The target was a bacterial glycosyltransferase.

Target sequence: MKDGIVIIPTYNEIENIEIIIRAVFSLPKKFHVLIVDDNSPDGTSIKVTELQKEFNSELFLETRKEKSGLGTAYVHGFKWALQHDYEYIFEMDADFSHNPADLEKLYNACSSENAGMAIGSRY

Starting minibinder sequence: RRRFALLFADPDLALVLRLLRDAARRRRVPIDDDLLRPRPDDGFDHIDVYLVRFPGLSPDDVDFILAAIERAFRDFERRYRRR

A model of the two together, with the target as the first chain:
């Protein structure tokens, strides 16, 4: 069973997408990344495809035909990760609103406390 | 043994937990949540971590969880998101 994957939904995130993908892959804890792109017209998915050449087998892309809302993008990513045998499934926005280093905090909280779900919230 | 983790940049945590509790009540699924507060010496960003458990629900029974998550994000997107 594969360890952890971070699902990042995107629509028009060309300015952020490389930075956030590299930030996740720079973490001491190894996570895979799934981008769920809602057919961005700005080249977001093209940039992800280029990055896949560098992060082969660790970076994945699922493109949806049309924008269907953020929640459905996350559920699409969750179902994809379940089908690919990931044990830990994370959601994170691409908009720099939170620190990717908090992914490891959530991972450790779930594993050490034997919880089925963890929610991180800034106060 | 599946683990879900949600990292919210600026979410209304009370909304997400309320939607999860409401969904659990409608389905008569027990729900338990426990706040794990960051220690003062953790350093970097301070986040509250809520651990959520569904006693008696199979760890592999994810349809309920996915439906609650989708509803919570749909409501959050309506209120707070640019996308």

All structures and binding outcomes described here came from computational predictions of the complex, not from measurement.

## Design 1: L51F

L51F enlarged a leucine in the binder's third strand that lay against target A109, E113, A115 and A118. The mutation was predicted to destabilize binding, and the starting design remained the baseline. The mutant could not be placed reliably on the target. A rigid aromatic ring may have been too bulky for this alanine-lined site.

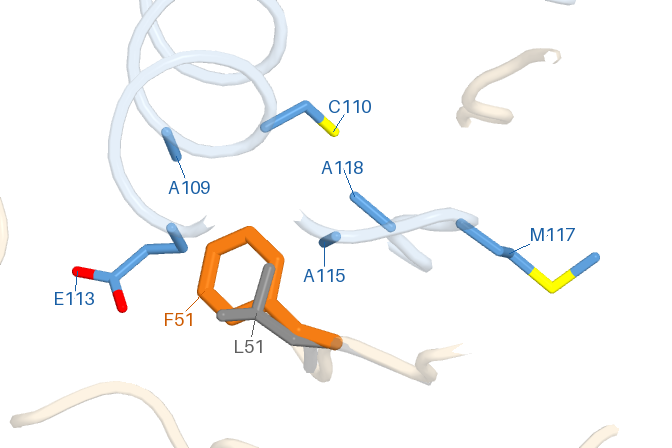
L51F near target A109, E113, A115 and A118, with the old side chain in gray, the new one in orange and target residues in blue. Each close-up shows one of several predicted models, with close polar atoms joined by dashes; some don't hold up in repeat predictions, and the text doesn't count them.

## Design 2: H46Y

H46Y replaced a binder loop histidine that only grazed target R122 and Y123. With tyrosine in place, the modelled binder appeared to underperform the baseline, and the mutation was dropped. No dependable binding arrangement emerged, which the histidine's marginal contacts did not explain.

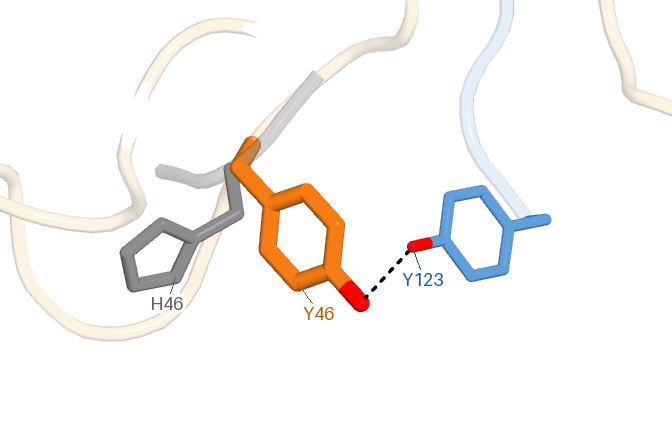
H46Y beside target Y123.

## Design 3: I65A and F73H

Both mutations fell in the binder's second helix, where I65 brushed target M117 and F73 rested against target L70, G71 and Y74. By prediction, this design plausibly bound the target worse, so the baseline stood. H73 kept target G71 and Y74, left L70 and formed a hydrogen bond to E91. A65 made no consistent target contact, and binder I69 lost target M117. Hydrophobic packing may have loosened, although this design alone could not separate the mutations.

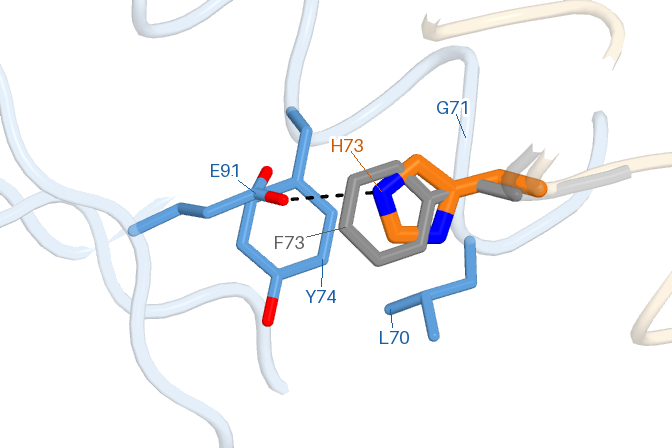
F73H with target L70, G71, Y74 and E91.

## Design 4: V16A and L66F

Binder V16, in the first helix, lightly contacted target I119, while binder L66, in the second, lay against target F78 and K79. Together, V16A and L66F weakened predicted binding and were discarded. The placement of the binder became uncertain. A cavity left by alanine or crowding by phenylalanine could have been responsible.

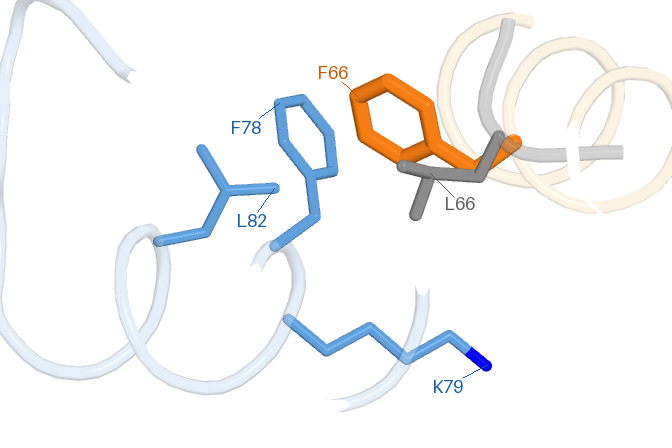
L66F near target F78, K79 and L82.

## Design 5: F4L and A9L

F4, in the binder's first strand, contacted target F78 and I89 and formed backbone hydrogen bonds with G116 and A118. Binder A9, in the following loop, made a backbone hydrogen bond to target H98. With F4L and A9L in place, computed binding was weaker than for the baseline, which was retained.

L4 kept target F78 and G116 but lost I89 and A118, and L9 traded its hydrogen bond for packing against target H98. Binder I69 also lost target F78 and M117. New contacts from binder D42 and F54 apparently did not make up for the poorer strand pairing and packing.

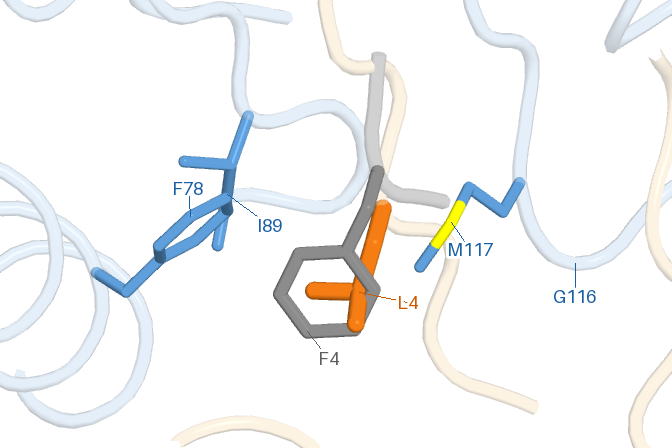
F4L with target F78, I89, G116 and M117.

## Design 6: L6V

L6V shortened a first-strand binder residue that contacted target E91 and M117 and paired through its backbone with A118 and G120. Binding was expected to be weaker than the baseline's, though with some doubt, and leucine was kept. V6 retained target M117 and A118 but lost E91 and the G120 hydrogen bond. The shorter, beta-branched side chain may have filled the site less well.

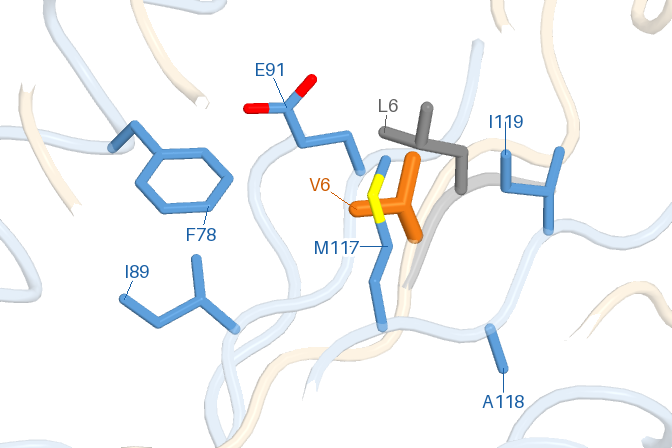
L6V among target E91, M117, A118 and I119.

## Design 7: F8M and L51D

Binder F8, at the end of the first strand, lay against target I119 and made a backbone hydrogen bond with G120. Binder L51 occupied the site formed by target A109, E113, A115 and A118. F8M with L51D was predicted to be strongly destabilizing for binding and was rejected. No credible complex was obtained. Aspartate was the likelier cause, since it would put a negative charge on a largely nonpolar patch next to target E113, but it was not tested alone.

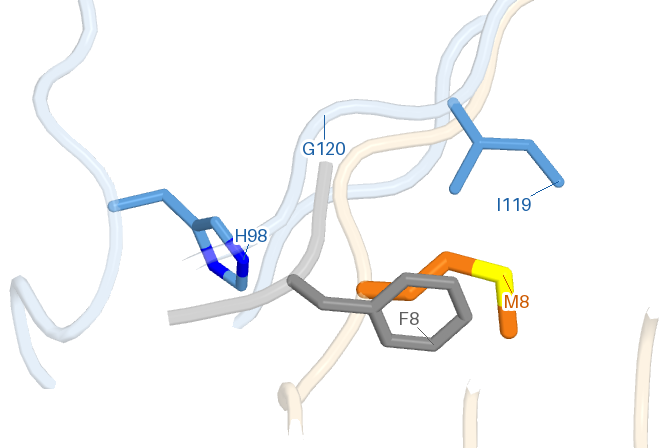
F8M near target H98, I119 and G120.

## Design 8: L66G

L66G removed the binder side chain that met target F78 and K79. The modelled binder appeared to fall far short of the baseline, which stayed unchanged. Its position on the target could not be established. Glycine offers no side chain for packing and tends to destabilize helices, and either effect could have contributed.

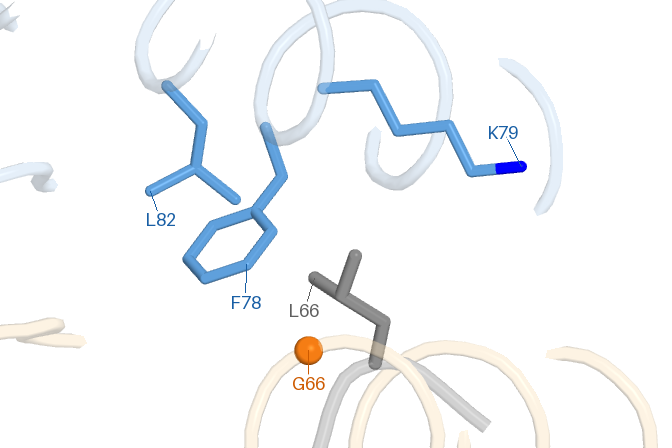
L66G near target F78, K79 and L82.

## Design 9: F73H

F73H alone replaced the binder phenylalanine lying against target L70, G71 and Y74. This design plausibly bound the target better, according to the prediction, and became the baseline. H73 kept target G71 and Y74 and gained a hydrogen bond to E91, while its L70 contact and that of binder E77 with target G69 were lost. Histidine probably suited the site by combining a flat ring with a donor for the carboxylate. The result also implicated I65A in the decline of design 3.

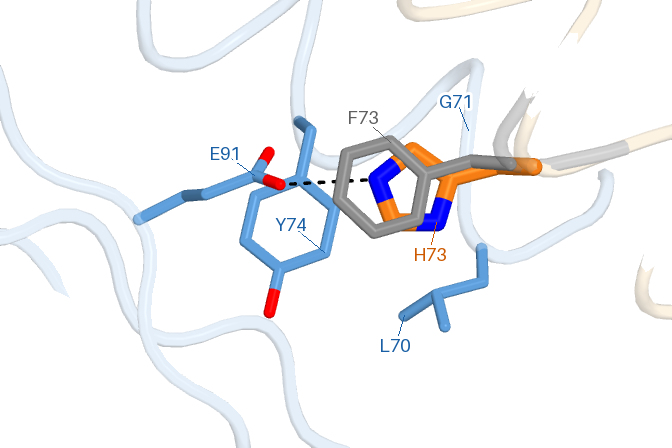
F73H with target L70, G71, Y74 and E91.

## Design 10: F4I and A9S

In the new baseline, the binder's first strand sat differently. F4 only skimmed target I89, G116 and M117, while the backbone of A9 bonded to target G120 and S121. F4I with A9S greatly weakened predicted binding and was not carried forward.

I4 contacted target F78 and paired with G116 and A118, and S9 formed hydrogen bonds to target D93 and, through its backbone, H98. The strand shifted back toward its starting arrangement, with binder L6 leaving target F90 for E91 and G120. These contacts did not account for so large a decline.

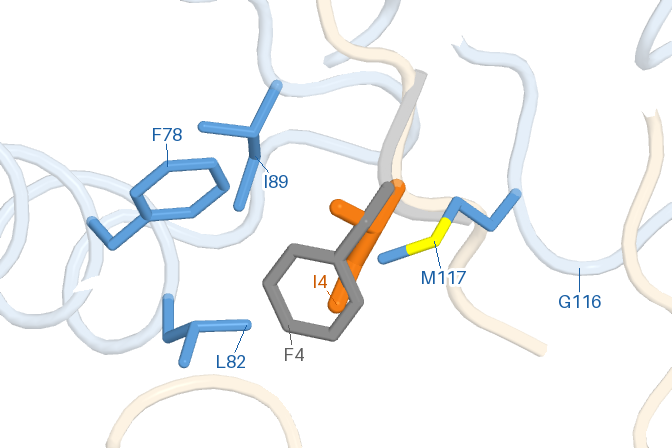
F4I with target F78, I89, G116 and M117.

## Design 11: L6K and H73N

Binder L6 lay against target F90 and L106 and paired with the E91 backbone, while binder H73 contacted target G71 and Y74 and hydrogen-bonded to E91. With L6K and H73N in place, computed binding was far weaker than for the baseline, and both were dropped. The prediction settled on no trustworthy arrangement. Lysine may have introduced a charge into a hydrophobic site, and asparagine lacked the ring that met target Y74, but their effects could not be separated.

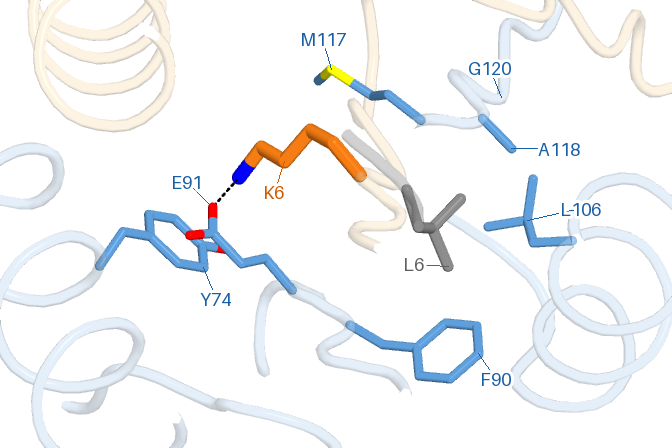
L6K among target F90, E91, L106 and M117.

## Design 12: R2Y and Y50H

R2, in the binder's N-terminal loop, made only glancing contact with target M1 and E87. Binder Y50, in the third strand, paired through its backbone with target I119. For the design with R2Y and Y50H, binding was expected to be stronger than the baseline's, and both mutations were carried forward.

Y2 settled against target L82, and H50 preserved the backbone pairing. The first strand also shifted, bringing binder A5 to target L106 and binder L6 from target F90 to E91 and G120. An aromatic ring covering the leucine could have helped, but neither mutation was tested alone.

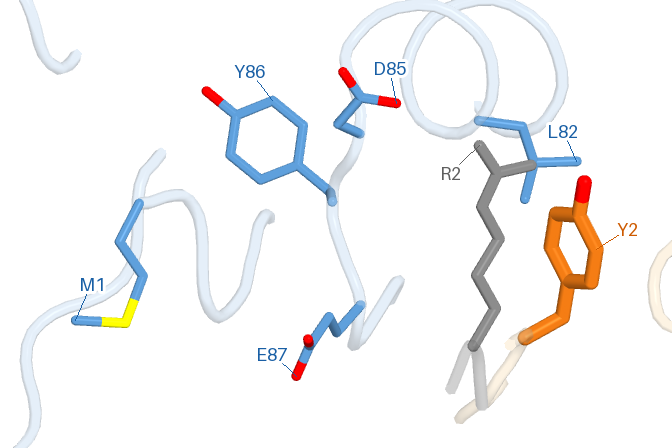
R2Y near target M1, L82, Y86 and E87.

## Design 13: Y2K and F8L

Binder Y2 contacted target L82, and binder F8 lay against target I119, with backbone hydrogen bonds to H98 and G120. Y2K with F8L was predicted to destabilize binding, so the baseline was kept. K2 still reached target L82 and added a salt bridge to D85, while L8 kept the same partners as F8. The contacts gave no clear reason for the decline, although an exposed salt bridge often contributes little.

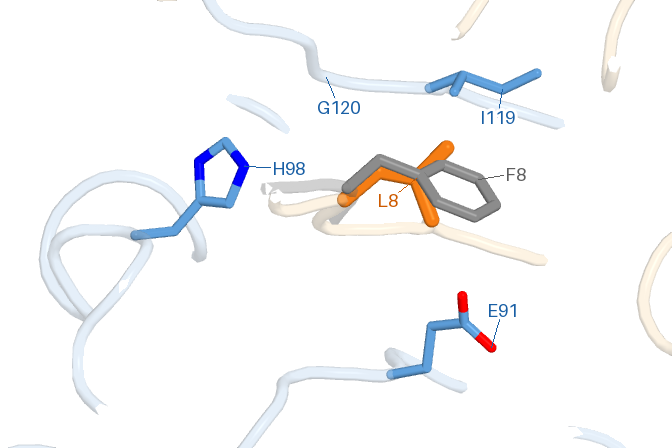
F8L with target H98, I119 and G120.

## Design 14: V52I

V52I added a methyl group to a third-strand binder residue that paired with the backbone of target G116 and M117 and rested against M117. In the model, the binder appeared to underperform the baseline, and valine was retained. I52 preserved these interactions and also reached target I119. The added contact may have reflected crowding in an already filled space.

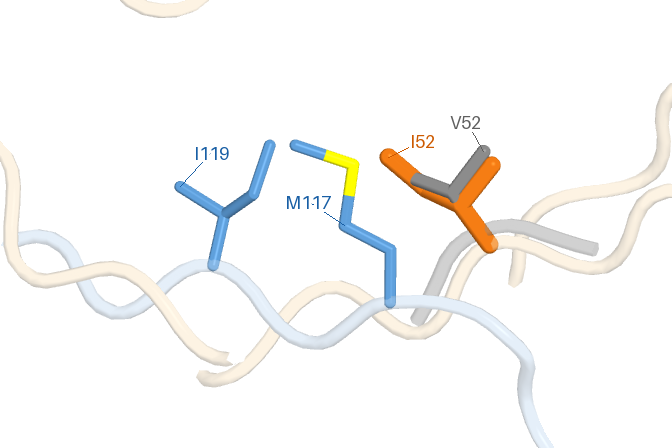
V52I beside target M117 and I119.

## Design 15: R3T and F8M

Binder R3, in the first strand, paired with target E87 and I89, contacted Y88, and hydrogen-bonded to N114 and the A115 backbone. Binder F8 contacted target I119 and bonded through its backbone to H98 and G120. With R3T and F8M, the design plausibly bound the target better, as computed, and became the baseline.

T3 gave up target N114, gained C110 and kept the other interactions. M8 retained its backbone bonds but left target I119, which binder P11 now contacted along with S121. Threonine's preference for strands and methionine's flexibility may have improved the fit, though neither could be credited separately. Methionine's acceptance here further implicated L51D in design 7.

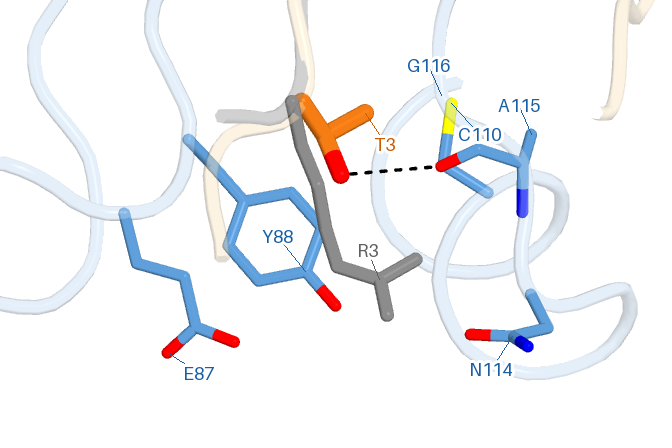
R3T with target E87, Y88, C110, N114 and A115.

## Design 16: R53N

R53N replaced the third-strand binder arginine that formed a salt bridge with target E113. The mutation sharply weakened predicted binding and was rejected. N53 had no persistent target contact, probably because it was too short and uncharged. Binder R39 formed a salt bridge with target E113 instead, but this apparently did not compensate, and binder V16 lost target I119.

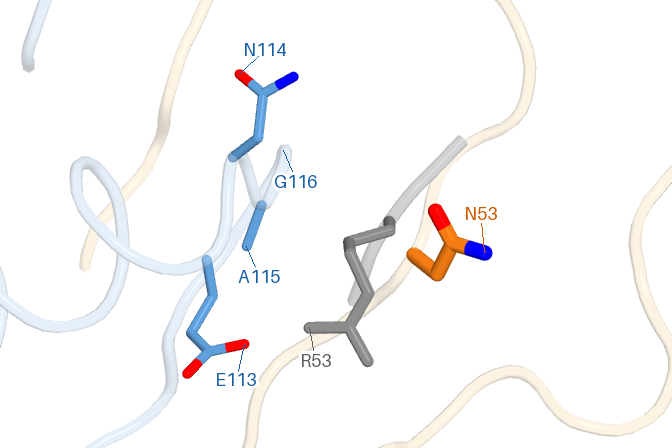
R53N near target E113, N114 and A115.

## The final design and the target's preferences

Design 15 was the best overall, carrying R2Y, R3T, F8M, Y50H and F73H. Its interface was modelled with confidence, and its predicted binding was far better than that of the starting design.

Final sequence: RYTFALLMADPDLALVLRLLRDAARRRRVPIDDDLLRPRPDDGFDHIDVHLVRFPGLSPDDVDFILAAIERAHRDFERRYRRR

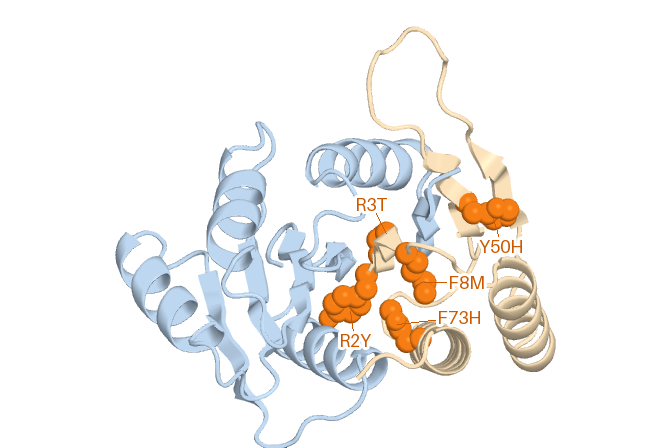
The whole final complex, with the target in pale blue, the binder in pale orange and side chains that differ from the start as orange spheres.

The predictions favored an interface built on strand pairing. Binder residues 3 to 8 paired with target E87 to E91 on one side and G116 to G120 on the other, while binder residues 48 to 52 paired with target G116 to S121. Hydrophobic side chains filled the space around these strands: binder F4 against target F78, L82 and I89, L6 against M117, L7 against M92, L103 and L106, and L51 against A115 and A118. From the second helix, binder L66 and I69 covered target F78.

Leucine was preferred at binder positions 6, 51 and 66, valine at 52, isoleucine at 65 and histidine at 46. The favored polar partners were a hydrogen-bonding ring at binder position 73 for target E91 and a long, positive side chain at 53 for target E113. Tyrosine at 2, threonine at 3, methionine at 8 and histidine at 50 were supported only in pairs, and phenylalanine at 4 only by the poorer showing of double mutants.

The predictions argued against extra bulk at binder positions 51 and 52, shortening at 53, 65 or 66 and, less certainly, charges at 6 or 51. New contacts alone did not ensure better predicted binding.